Designing a minibinder for a jacalin-type lectin domain

The target is a jacalin-type lectin domain-containing protein from unclassified Acidobacteriota.

Target sequence: MQAQHHVPAATILSNWSDDPWTNGVQVDRMEDMEKLVVRTWNSIYEITIIEGRSGEILVRGGQFFPELTPARLTGATIGGCFCKMRGIYTGFRMEINANGQRTVTTPVRSIGILA

Starting binder sequence: SNKELVAFYRQPIPGRPTVYVEVEIIKNKDGSLDLKASLYESPKPELGELIPNGKPVKSNLSEEEKEELKKQAEKDAKEFVEKALKKGKESLFQ

Co-folded model of the target and the binder:
């Protein structure tokens, strides 16, 4: 098991909820300066929405963002191949672009919206 | 703009470990979807925690090879989209 797997379309579709808004959020539908706490299998991320339509955020958490860092949320990814733009969904990974690099988290377990 | 990128489908190229294609899934104002493939090259396209952003492919592929790879990726992505819609998963593209 040395090579990465391309996840079949059926697996991607089975992991997508028929009502995804109960299992996640679209940051492009949130207000600026709203905050999220996102728990992944191995980390906790604090996210502040700066410009949701573009995915512009501030992020802190995990080993790659020890300090509050300007970034762009690309979206929710699964299987190394599919990405739902500007979303965060349980069972998917977050893809975050900062400093010319992508960070792909472990799968999201829970999402909290703070005031 | 009157077009919105709602998702993309990233596909590795067999036999070319530093090259991948991304097919953008773009929603038009009338709700129809356009697919647009682009080729990228990354020195280490290991999908993990920290990955350098891909760059446009610069070498070792002819324009004919690039076009064929894009056409195949668009076809594969179209099949994925059609399958998703047939299963009622329209929200993937909203």
């Amino acid at each position: 098991m040395q090579a990465q797997h391309h996840v079949p379309a059926a697996t991607i579709l089975s992991n997508w909820s028929d009502d995804p808004w109960t299992n996640g959020v679209q940051v492009d539908r949130m207000e600026d300066m709203e905050k999220l706490v996102v728990r992944t299998w191995n980390s906790i991320y604090e996210i502040t929405i700066i410009e949701g339509r573009s995915g512009e955020i501030l992020v802190r958490g995990g080993q790659f963002f020890p300090e509050l860092t300007p970034a762009r949320l690309t979206g929710a990814t699964i299987g190394g191949c599919f990405c739902k733009m500007r979303g965060i969904y349980t069972g998917f990974r977050m893809e975050i672009n900062a400093n010319g690099q992508r960070t792909v988290t472990t799968p999201v377990r829970s999402i909290g919206i703070l005031a | 703009s009157n077009k919105e990128l709602v998702a993309f489908y990233r596909q590795p190229i067999p036999g070319r470990p530093t090259v991948y294609v991304e097919v953008e899934i773009i929603k038009n104002k009338d709700g129809s979807l356009d697919l647009k493939a682009s080729l990228y090259e990354s020195p280490k396209p290991e999908l993990g925690e920290l990955i350098p952003n891909g760059k446009p492919v610069k070498s070792n592929l002819s324009e004919e090879e690039k076009e064929e790879l894009k056409k195949q990726a668009e076809k594969d992505a179209k099949e994925f989209v059609e399958k998703a819609l047939k299963k009622g998963k329209e929200s993937l593209f909203q």

Every structure here, and every verdict on whether a swap strengthens binding, weakens it or leaves it alone, is computed rather than measured.

What happens if the binder's first strand takes E4L and L5V? The mutant is predicted to bind far worse than the starting design, which remains the current lead. Glu4 forms a salt bridge with the target's Arg86, while Leu5 rests on target Met85 and hydrogen-bonds to Arg86 through its backbone. The swaps remove a charge and shorten a hydrophobic side chain. Either could matter, but the mutant cannot be placed reliably on the target.

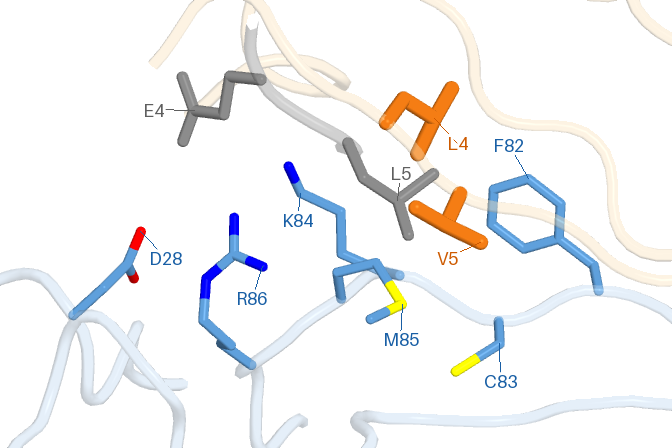
E4L and L5V overlaid on the earlier pose near target Asp28, Met85 and Arg86, with old side chains gray, new ones orange and target residues blue. Each close-up shows one of several predicted models, with close polar atoms joined by dashes; the text follows the consensus of the predictions, so the two can differ.

How about A7S in that strand, with P52L in a loop? This is a much poorer predicted binder. Ser7 touches the target's Phe82 as alanine does, and Leu52 gains packing and a backbone hydrogen bond with target Arg102. But the binder shifts, and its Leu50, Ile51 and Asn53 lose links to the target's Gln101, Arg102 and Asn97, respectively. A new contact need not repay what its neighbors give up.

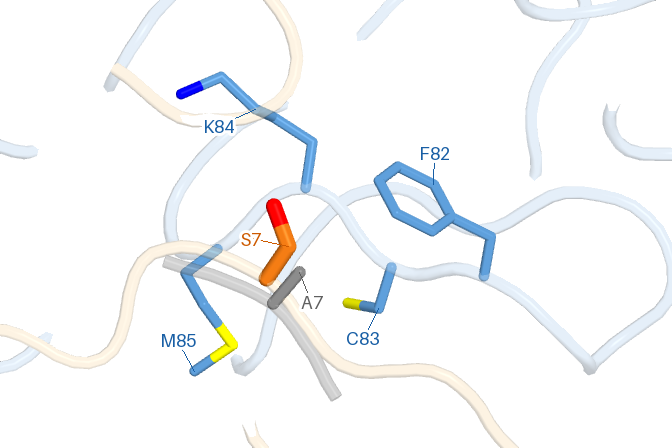
A7S beside the target stretch from Phe82 to Met85.

What does I51A do alone in the same loop? Predicted binding gets worse. Ile51 lies against the target's Arg102 and pairs with its backbone, whereas Ala51 makes no lasting contact. The pose moves, and binder Asn53 loses hydrogen bonds to target Asn97 and Gly100, so the cost may come from unsettling the wider loop.

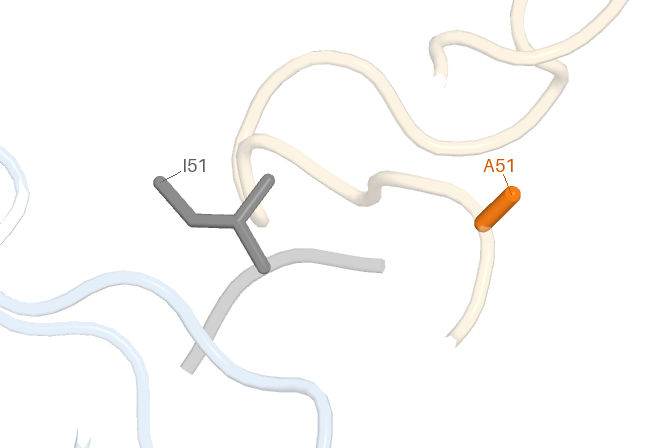
I51A, with the old binder overlaid on the new pose and no target residue near enough to draw.

Suppose the strand takes A7K and the loop L50D: what then? The mutant is predicted to bind much worse, and no trustworthy pose emerges. In the current lead, Ala7 meets the target's Phe82, and Leu50 its Phe64 and Gln101. Burying a charge at either site could be costly, though the two effects cannot be separated.

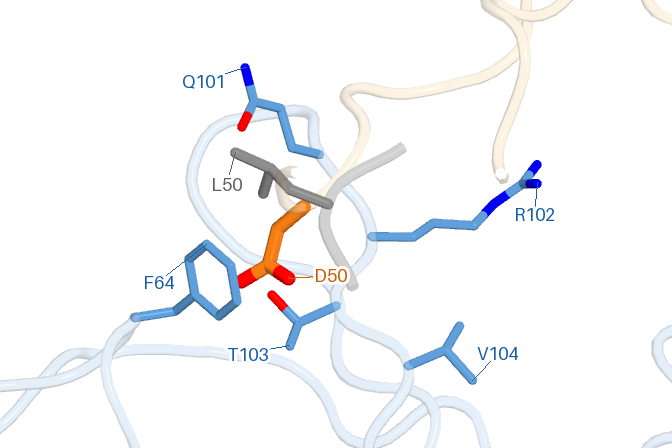
L50D overlaid on the earlier pose, near target Phe64, Gln101 and Arg102.

Where do F8L in the strand and L47H in the loop take us? To a better predicted binder, which becomes the current lead with both swaps. Leu8 keeps phenylalanine's backbone hydrogen bond to target Cys83 and its packing against Cys83 and Met85, but lets go of Thr74. His47 grazes the target's Arg93 and Val104, where leucine has no stable contact, and binder Asn53 loses its backbone pairing with target Gly100. These contacts do not explain the gain, and neither swap can claim it alone.

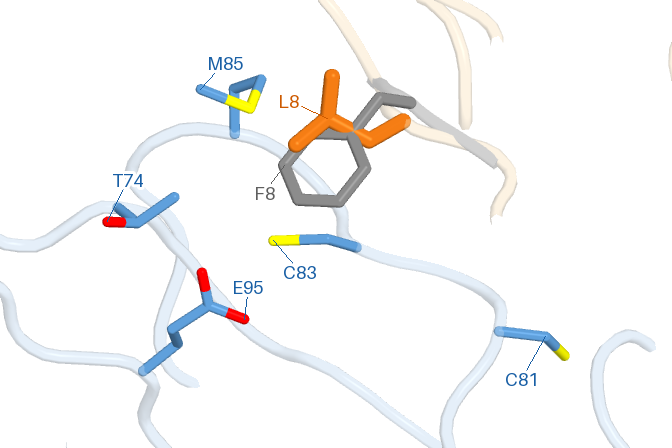
F8L among target Thr74, Cys83 and Met85.

How does this lead respond to V6S in the strand and K89I in the tail? It is predicted to bind far worse. Ser6 retains the backbone bond to target Met85. Lys89, however, lies against the target's Leu13 and Trp16, hydrogen-bonds to Trp16's backbone and forms a salt bridge with Asp18, while Ile89 only brushes Leu13. The pose shifts, and binder Glu4 parts from target Arg86. Losing both charge pairs plausibly contributes.

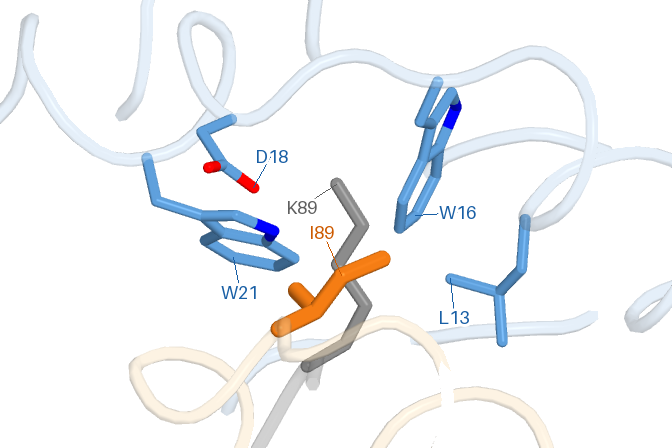
K89I near target Leu13, Trp16 and Asp18.

What about E22K in the second strand, with Q94N at the binder's C-terminus? The result is a far poorer predicted binder with no dependable placement. Glu22 has no persistent target contact, and Gln94 bonds to the target's Lys84 through its backbone, which asparagine could also offer. The contacts leave this drop unexplained.

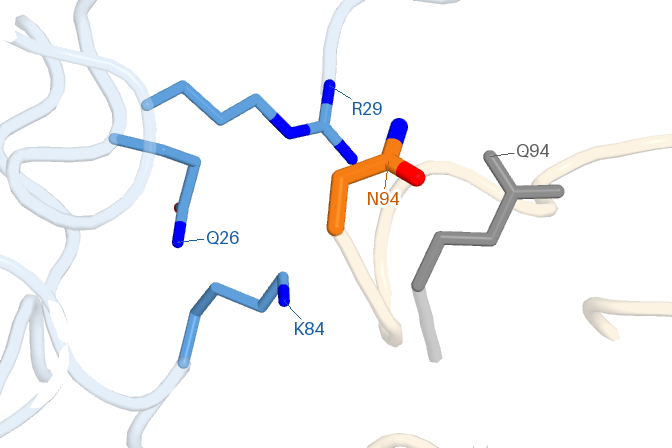
Q94N overlaid on the earlier pose, near target Gln26, Arg29 and Lys84.

What follows from K87M in the helix and L92E in the tail? Much worse predicted binding. Leu92 nestles against the target's Trp16 and Phe82, but Glu92 finds no steady partner, probably because a carboxylate suits that aromatic surface badly. As the binder moves, its residue 87 trades target Leu13 for Val7, and its Phe80 and Lys89 also leave Leu13. Either swap could drive that movement.

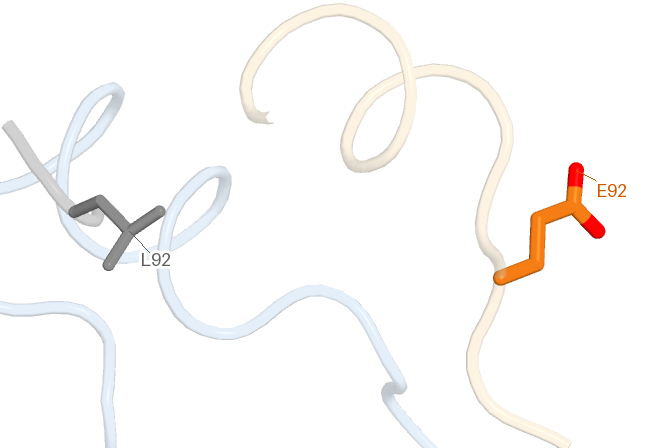
L92E, with the old binder overlaid on the new pose and no target residue within drawing range.

Back in the first strand, how does A7F fare alone? It makes a poorer predicted binder. Phe7 reaches the target's Cys83 and Lys84 as well as alanine's partner, Phe82. Yet the pose changes, and binder Phe80 comes away from target Ala9 and Ile12. The ring seems to find room at the helix's expense.

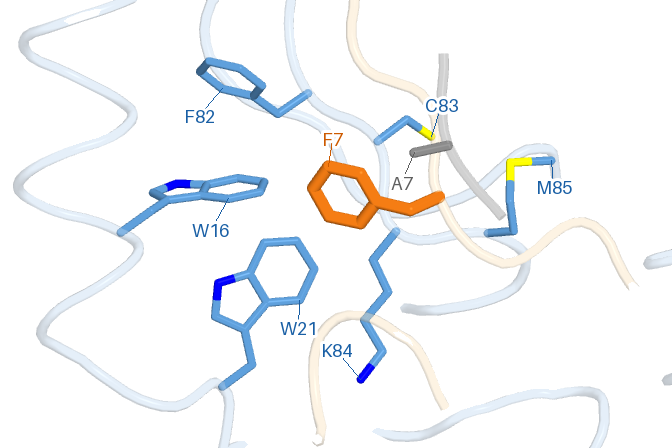
A7F near target Trp16, Phe82, Cys83 and Lys84.

What would you expect from E49L and I51W in the loop? Predicted binding is about the same, and neither swap is kept. Position 49 only skims the target before and after. Trp51 loses isoleucine's packing and backbone bond with target Arg102, while the shifted pose brings binder Tyr9 onto target His6. The Arg102 contact therefore looks dispensable in some settings.

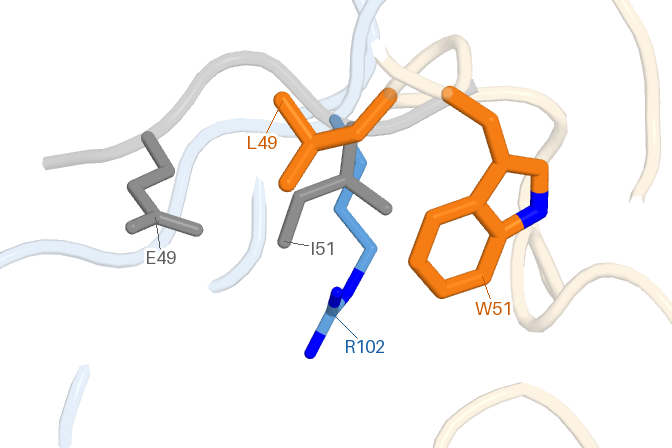
E49L and I51W near target Arg102, with the old binder overlaid on the new pose.

And E4D in the strand, with K44R in the loop? This mutant is predicted to bind about as well as the current lead, which stays. Asp4 preserves the salt bridge to the target's Arg86 and no longer sits close to its like-charged Asp28. Neither residue at binder position 44 holds a contact. Either acid seems able to serve at position 4.

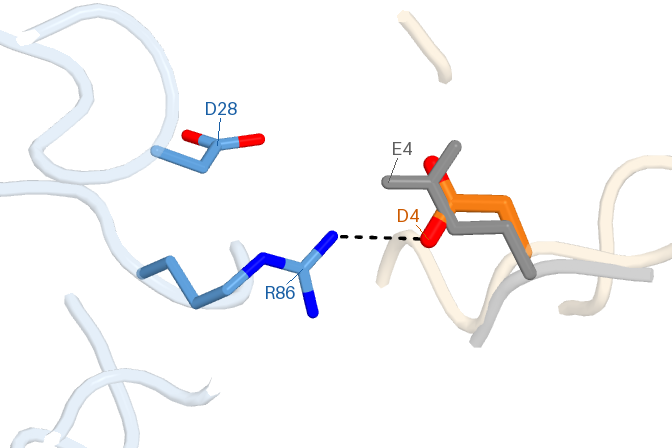
E4D with target Asp28 and Arg86.

What does the loop make of L50P? The mutant is predicted to bind better and becomes the current lead. Pro50 sits against the target's Phe64 and Gln101, just as leucine does. Binder Asn53 regains its backbone pairing with target Gly100, although binder Lys89 stops packing against target Trp16. Proline restricts the backbone, so it may hold the loop in a useful shape while still offering a nonpolar surface.

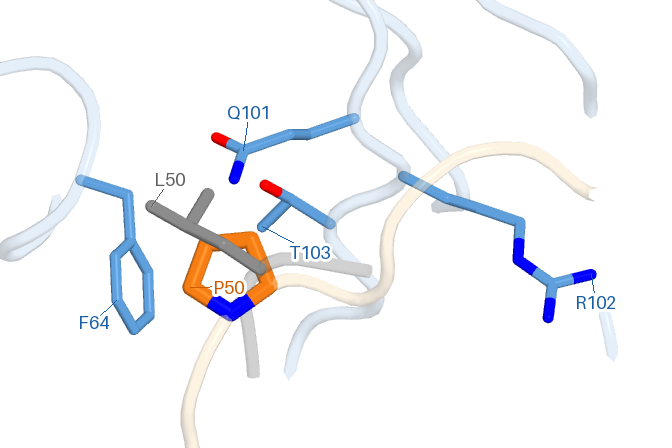
L50P beside target Phe64 and Gln101.

What does a hydroxyl do in the helix, through F80Y? It leaves predicted binding essentially unchanged, and Phe80 stays. Both rings contact the target's Ile12, Leu13 and Phe82; tyrosine gives up Ala9 and adds Trp16 and Cys81. Elsewhere, binder Phe93 reaches target Phe82, but binder Lys89 loses its salt bridge to target Asp18. Gains and losses may cancel.

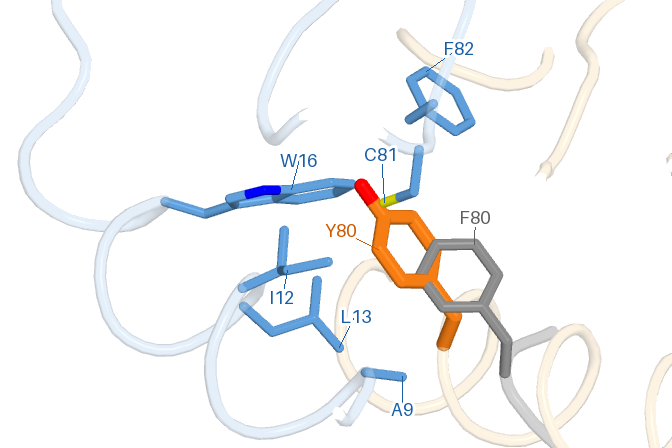
F80Y among target Ala9, Ile12, Leu13, Trp16 and Phe82.

How do Y9M in the strand and N53T in the loop play out? They give a poorer predicted binder. Met9 settles on the target's Phe82, whereas Tyr9 only grazes its His6 and Cys81. But Thr53 keeps none of asparagine's hold on target Asn97 and Gly100. Threonine is shorter and lacks the amide, a plausible cause, though Y9M may share the blame.

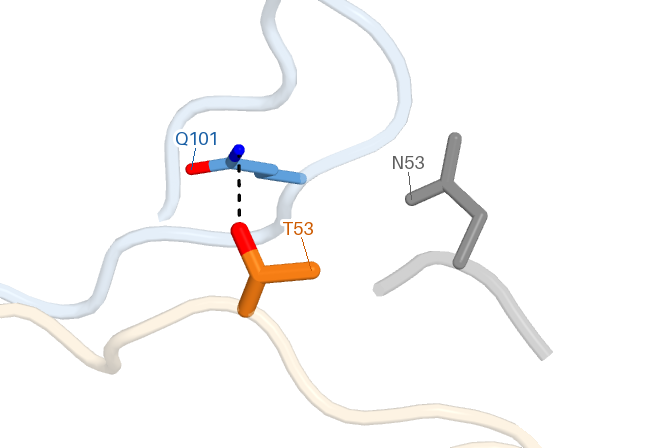
N53T near target Gln101, with the old binder overlaid on the new pose.

What if the first strand carries V6T and R10D? Predicted binding is far worse, and the pose becomes uncertain. Val6 and Arg10 pair with the backbone of the target's Met85 and Cys81, and Arg10 also forms a salt bridge with target Glu95. Aspartate would turn that attraction into repulsion, which may outweigh any benefit from the target's nearby Arg102. The share due to V6T is unknown.

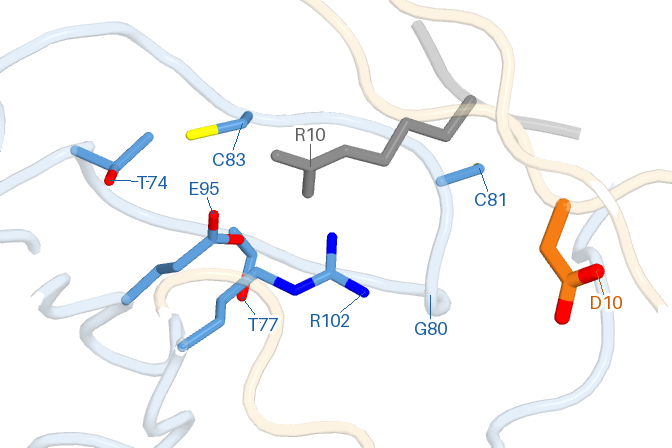
R10D overlaid on the earlier pose, near target Cys81, Glu95 and Arg102.

What comes of L8Y in the same strand? A much poorer predicted binder, so Leu8 stays. Tyr8 keeps leucine's contacts with the target's Cys83 and Met85, reaches Thr74 and hydrogen-bonds to Glu95. In the binder's tail, though, Lys89 loses target Leu13 and Asp18, and Ser91 its hydrogen bond to target Trp16. The local contacts do not explain the drop; fitting a larger, polar ring may carry a cost elsewhere.

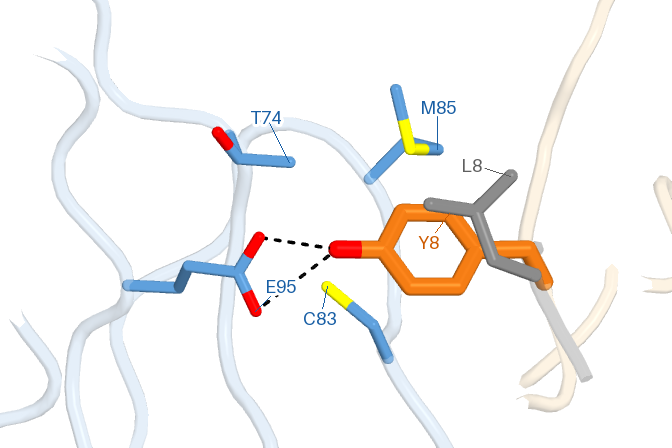
L8Y among target Thr74, Cys83, Met85 and Glu95.

The best design overall carries F8L, L47H and L50P, and is predicted to bind far better than the start, with a confidently modelled interface.

Final binder sequence: SNKELVALYRQPIPGRPTVYVEVEIIKNKDGSLDLKASLYESPKPEHGEPIPNGKPVKSNLSEEEKEELKKQAEKDAKEFVEKALKKGKESLFQ

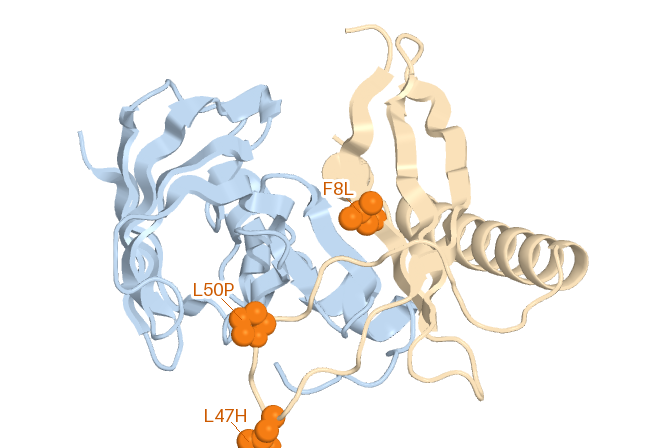
The final complex, with the target pale blue, the binder pale orange and the side chains changed by F8L, L47H and L50P as orange spheres.

So what does this target want? The predictions favor a binder strand whose positions 6, 8 and 10 pair with the backbone of the target's Met85, Cys83 and Cys81. Along it they favor an acid at 4 facing target Arg86, alanine at 7, leucine over tyrosine at 8, and arginine at 10 facing target Glu95. In the loop, they favor Pro50 against target Phe64 and Asn53 bonded to target Asn97 and Gly100, with isoleucine over alanine at 51. The helix and tail cover the target's Leu13, Trp16 and Phe82, using phenylalanine or tyrosine at 80 and leucine at 92, while binder Lys89 reaches target Asp18.

The predictions disfavor a bulky ring at binder position 7, new charges at 7, 50 or 92, and removing the charge pairs at 4, 10 or 89, although the evidence on charge comes entirely from paired swaps. They also favor judging each swap across the whole interface, since extra contacts at one residue can come with losses far away.